Minibinder variants against a bacterial Smr domain-containing protein

Target, the Smr domain-containing protein: MDLVVVNLEDGRPTRDMAIRRMIFELNRARAGQAKVVKLIHGYGSSGVGGVLRIAVRKELERMKKRGLIKLYVPGENFEIFSPDTIKMLDNCNALRSDRDLGRFNNGITLVLL

Starting binder: SAEQRTPEDKEQLVERGKELLAKLKAGEGAELFTPAVIALVEEYLGPINPELAEQFKAAIAAN

All structures and changes in binding described here were computed, not measured.

Step 1. In the Q12F/L20I/V37M variant, the binder's predicted hold on the target was weaker, and the starting design remained the incumbent. Binder Q12 and L20, on helix 1, had rested against target F104 and F81 respectively, and V37, on helix 2, against target I86. The variant could not be placed reliably on the target, and no single change could be blamed.

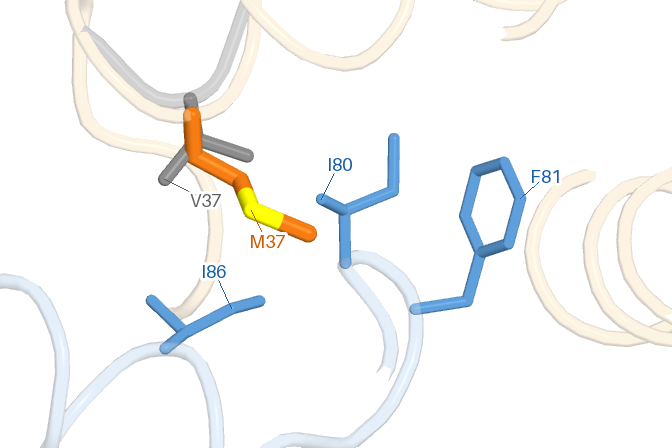
V37M overlaid on the incumbent's pose near target I80, F81 and I86, with the old side chain gray, the new one orange and target residues blue. The close-ups each come from a single predicted structure, whose polar contacts are dashed; a bond that most other predictions lack is treated as absent in the text.

Step 2. The Q12V/L13W/V41I variant seemed, in the prediction, to bind less strongly than the incumbent. Binder L13 had lain against target F81 and F104, while V41 only grazed target I80 and F81. No dependable binding geometry emerged. Tryptophan may have been too bulky beside the two rings, though the other changes could have contributed.

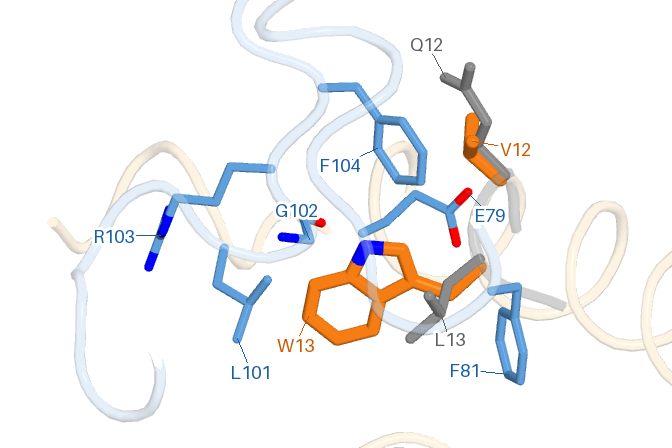
L13W and Q12V overlaid on the incumbent's pose, with target E79, F81 and L101 to F104.

Step 3. Mutant E3P; predicted binding was roughly preserved, and the incumbent stayed. In the binder's N-terminal loop, E3 had leaned on target R99 and R103. Proline only brushed the latter, while binder R16 gained contact with target F81. The glutamate apparently added little despite its complementary charge.

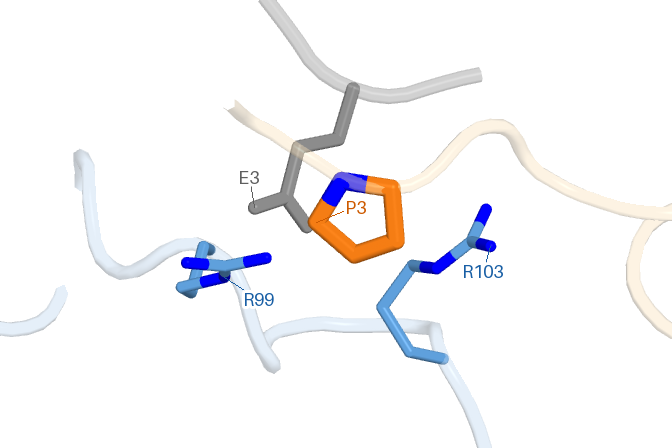
E3P near target R99 and R103, with the old binder overlaid on the new pose.

Step 4. With L13V, the binder was predicted to rank below the incumbent. Leucine had touched target F81 and F104, whereas the valine variant found no convincing placement. Valine is shorter and branches next to the backbone, so it may have reached the target poorly or made helix 1 less stable.

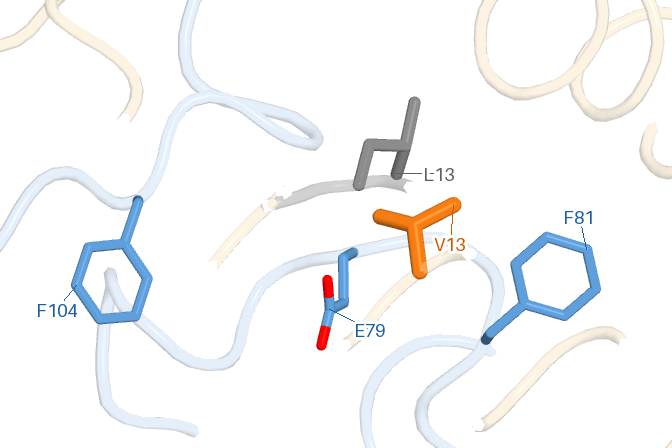
L13V beside target E79, F81 and F104.

Step 5. In the G29H/F56V variant, the modelled hold on the target was far stronger, and it became the incumbent. Binder G29, in a loop, had made no lasting contact; histidine settled against target P83, as did binder F33. On helix 3, V56 gave up the phenylalanine's contact with target F81. Rings pack well against proline, so covering target P83 plausibly helped, but neither change was tested alone.

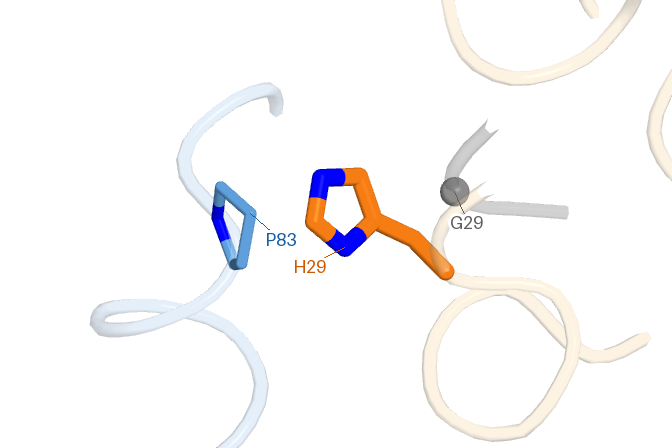
G29H beside target P83.

Step 6. The R5L variant appeared, as modelled, to bind far less strongly than the incumbent. Binder R5 had hydrogen-bonded to the backbone of target L101 and G102 and lain against target R103, despite their like charges. With leucine, no trustworthy complex formed. Its side chain cannot donate hydrogen bonds, and the long polar arginine probably helped tether the binder's loop.

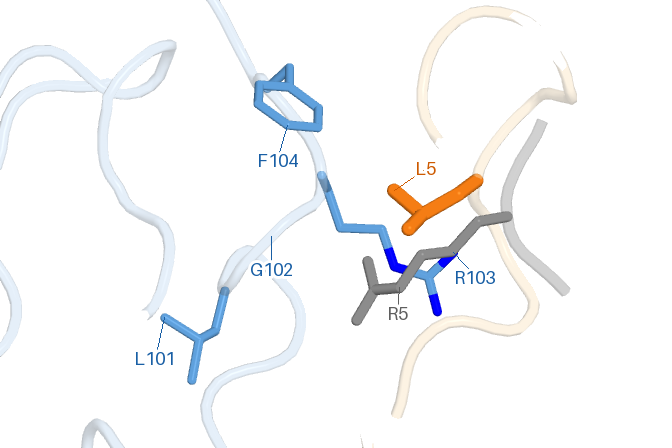
R5L overlaid on the incumbent's pose, with target L101, G102, R103 and F104.

Step 7. Mutant S1F/D9V/L40K; computed binding was greatly diminished. Binder S1 had skimmed target R103, while D9 had met target F104 and L40 target I80. The variant's position on the target was uncertain. A charged lysine against that nonpolar isoleucine was one possible cost, inseparable here from the other two changes.

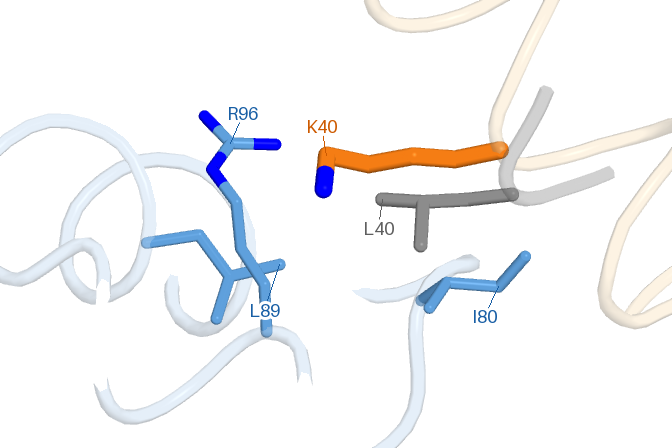
L40K overlaid on the incumbent's pose, with target I80, L89 and R96.

Step 8. With R16V, the binder ranked far below the incumbent in predicted binding. From helix 1, R16 had formed a salt bridge with target E79, hydrogen-bonded to the backbone of target E76 and touched target F81. Valine offers neither the charge nor the reach, which probably explains why the variant had no well-defined pose.

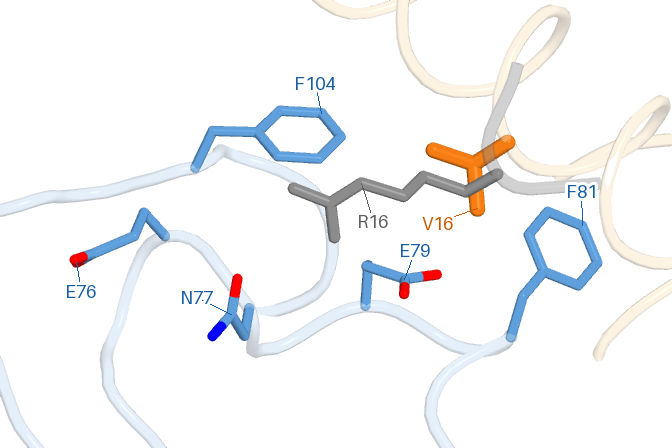
R16V with target E76, N77, E79, F81 and F104.

Step 9. In the Y44F variant, the binder's computed hold was stronger, and the change was carried forward. On helix 2, both tyrosine and phenylalanine sat against target I80 and L101, so the contacts did not explain the gain. Perhaps removing the hydroxyl spared a polar group from burial beside two aliphatic side chains.

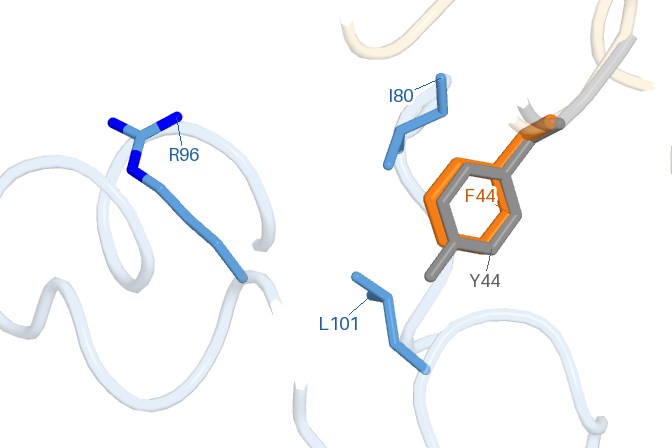
Y44F beside target I80, R96 and L101.

Step 10. The L32I/V41M variant seemed, by computation, to bind far less strongly than the incumbent. Binder residue 32 kept touching target P83 but traded target K87 for I86, and M41 reached target I80 and F81 more fully than valine had. Meanwhile, binder F33 lost target F81 and P83. Either new side chain may have displaced that ring, at a cost the added packing did not repay.

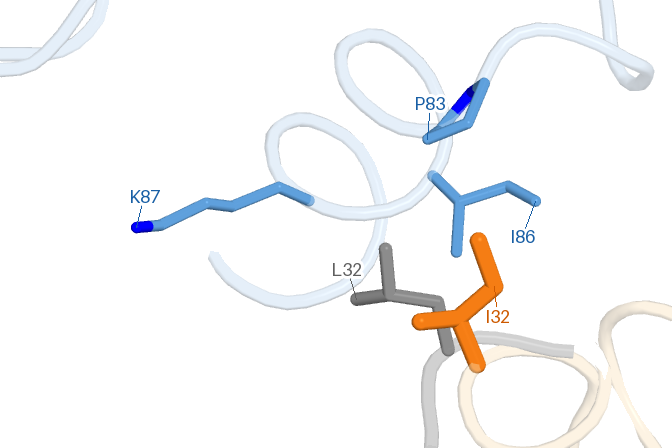
L32I beside target P83, I86 and K87.

Step 11. Mutant R5K/L13F/L45S; predicted binding fell sharply. Binder K5 kept neither the arginine's hydrogen bond to the target G102 backbone nor any other steady contact. Binder F13 touched target E79 in place of F104, and both it and S45 still met target F81. The pose shifted, and binder R16 lost its bond to the target E76 backbone. Disturbing both polar anchors may have caused the drop.

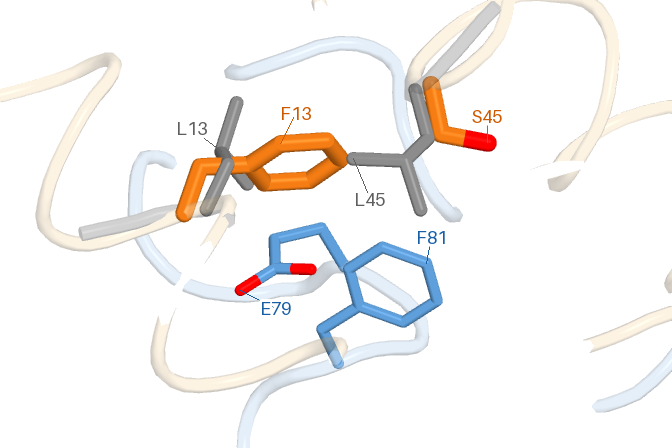
L13F and L45S near target E79 and F81, with the old binder overlaid on the new pose.

Step 12. With E3D/D9V/Q12W, the binder was expected to rank far below the incumbent. Binder E3 had made a backbone hydrogen bond to target R103, and D9 and Q12 had both touched target F104. No reliable arrangement was found for the variant. D9V also appeared in step 7, which made it a suspect, although it was never isolated.

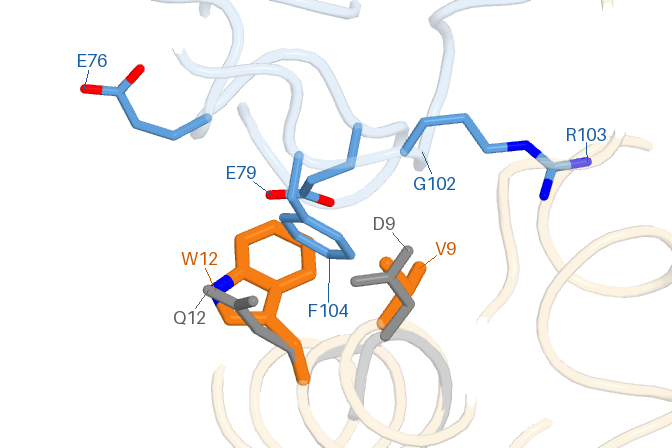
Q12W and D9V overlaid on the incumbent's pose, with target E76, E79 and G102 to F104.

Step 13. In the R5L/D9Q/Q12K variant, the predicted hold was far weaker. Binder Q9 added a hydrogen bond to the backbone of target R103, and K12 stayed against target F104. However, binder L5 only grazed target G102 and R103, and F33 came away from target F81 and P83. Given step 6, losing the arginine was probably enough to outweigh the new bond.

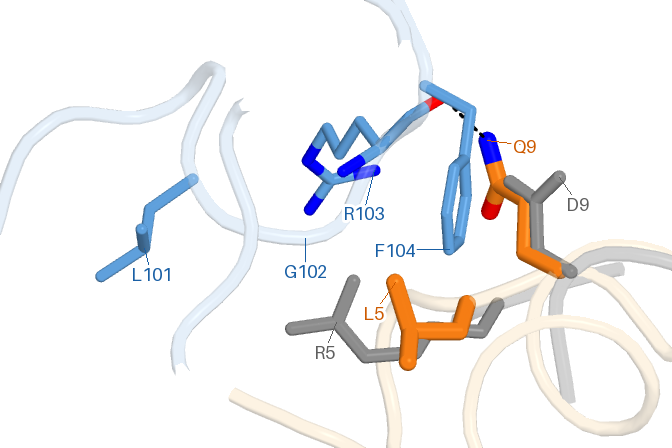
R5L and D9Q with target L101, G102, R103 and F104.

Step 14. The Q4D/Q12K/L13Q variant appeared, in the prediction, to bind more strongly than the incumbent, and replaced it. Binder Q13 gave up target F104 but kept target F81 and added a hydrogen bond to target E79. Like their predecessors, binder D4 brushed target R103 and K12 rested on target F104. Binder D9, R16 and V41 gained packing, although R5 lost its bond to the target G102 backbone. Glutamine may suit a spot bordered by both a ring and a carboxylate, but the credit belonged to the three changes together.

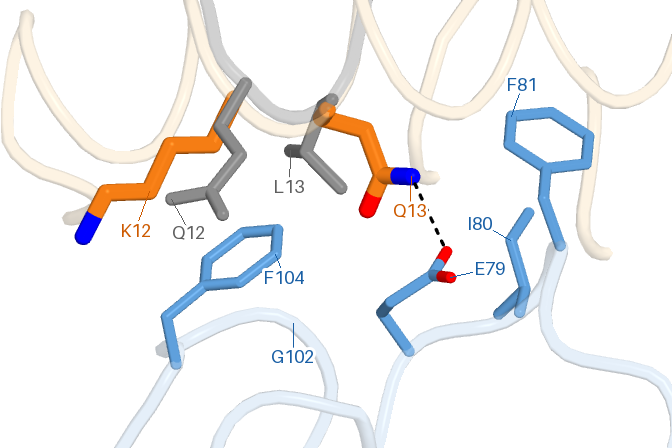
L13Q and Q12K with target E79, I80, F81, G102 and F104.

Step 15. Mutant R16H/L20I/L40I; modelled binding was much reduced. Binder H16 hydrogen-bonded to target E79 but lacked the arginine's salt bridge and its bonds to target E76 and N77. Binder I20 still touched target F81, and I40 met target R96 as well as I80. As in step 8, loss of the long, charged side chain was the likeliest cause, though the isoleucines may have shared in it.

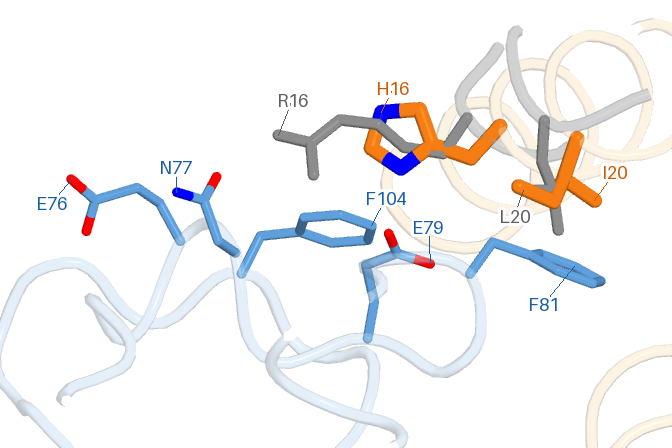
R16H and L20I with target E76, N77, E79, F81 and F104.

Step 16. With R5E/F44L, the binder fell far below the incumbent in computed binding. Binder E5 lost contact with target R103 despite carrying the opposite charge, and L44 kept target I80 but no longer reached L101. The bond from binder Q13 to target E79 also disappeared. Both replacements may have been too short for their sites.

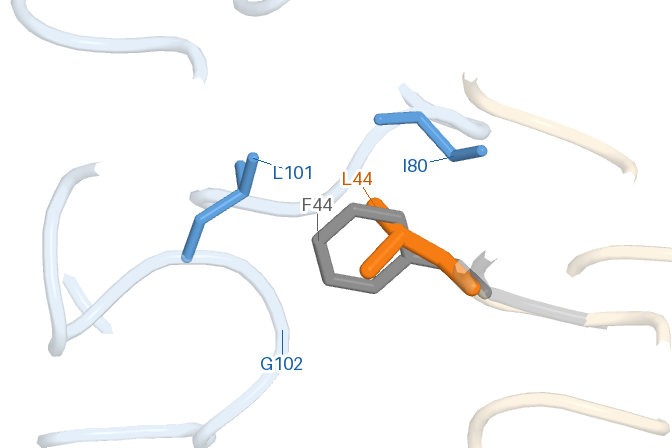
F44L beside target I80, L101 and G102.

Step 17. In the D9T/F33L variant, the binder's expected hold was far weaker. Binder F33 had spanned target F81, P83 and I86, whereas leucine made no persistent contact. Binder T9 kept target F104 but lost R103, and binder Q13 and R16 each lost a hydrogen bond. Removing the ring plausibly left a hydrophobic patch uncovered, though the threonine's share was unknown.

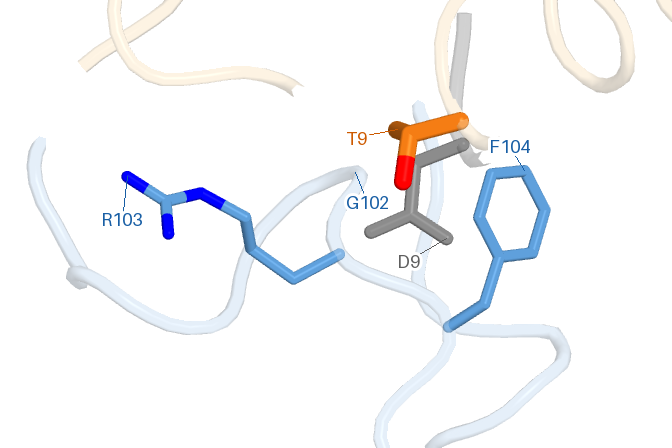
D9T beside target G102, R103 and F104.

Step 18. The V56T variant seemed, as modelled, to bind about as strongly as the incumbent, and was not carried forward. Threonine, similar in shape to valine, rested against target F81 where valine had only skimmed it. The closer contact brought no evident benefit, suggesting that this helix 3 position was peripheral.

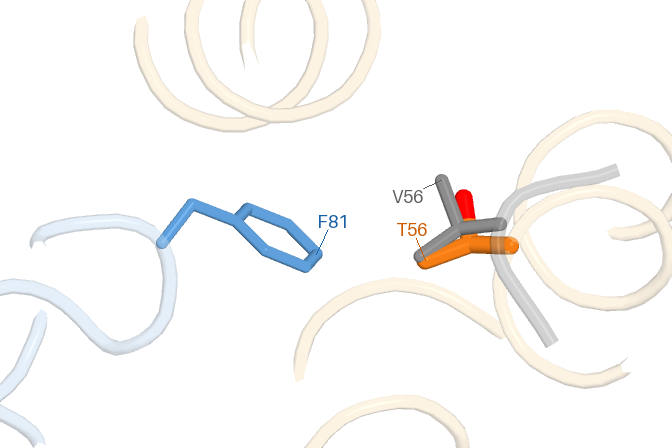
V56T beside target F81.

The best design was the incumbent from step 14, carrying Q4D, Q12K, L13Q, G29H, Y44F and F56V. It ranked far above the start in predicted binding, and its interface was modelled with confidence.

Final binder: SAEDRTPEDKEKQVERGKELLAKLKAGEHAELFTPAVIALVEEFLGPINPELAEQVKAAIAAN

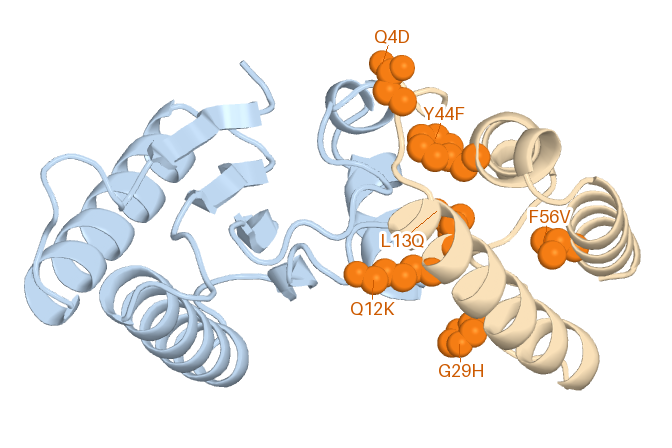
The whole final complex, with the target pale blue, the binder pale orange and side chains that differ from the start as orange spheres.

The predictions favored two arginines on the binder. R16 paired with target E79 and hydrogen-bonded to target E76 and N77, while R5 lay along the target loop at R103. Every variant that replaced either fared far worse, including the single changes R16V and R5L. Between them, binder D9 and a lysine or glutamine at 12 covered target F104. At binder position 13, the best design used glutamine to reach both target E79 and F81; valine was unfavorable there, and aromatic residues appeared only in lower-ranked combinations.

The rest of the favored interface was largely nonpolar. Binder H29, L32, F33 and V37 covered the target helix around P83 and I86. Binder L20, F33, V41 and L45 gathered around target F81, and binder L40 and F44 met target I80, with phenylalanine preferred to tyrosine at 44. Binder positions 3 and 56 tolerated the single changes tried. The predictions argued against giving up either arginine or the packing of binder F33, even in exchange for new contacts elsewhere.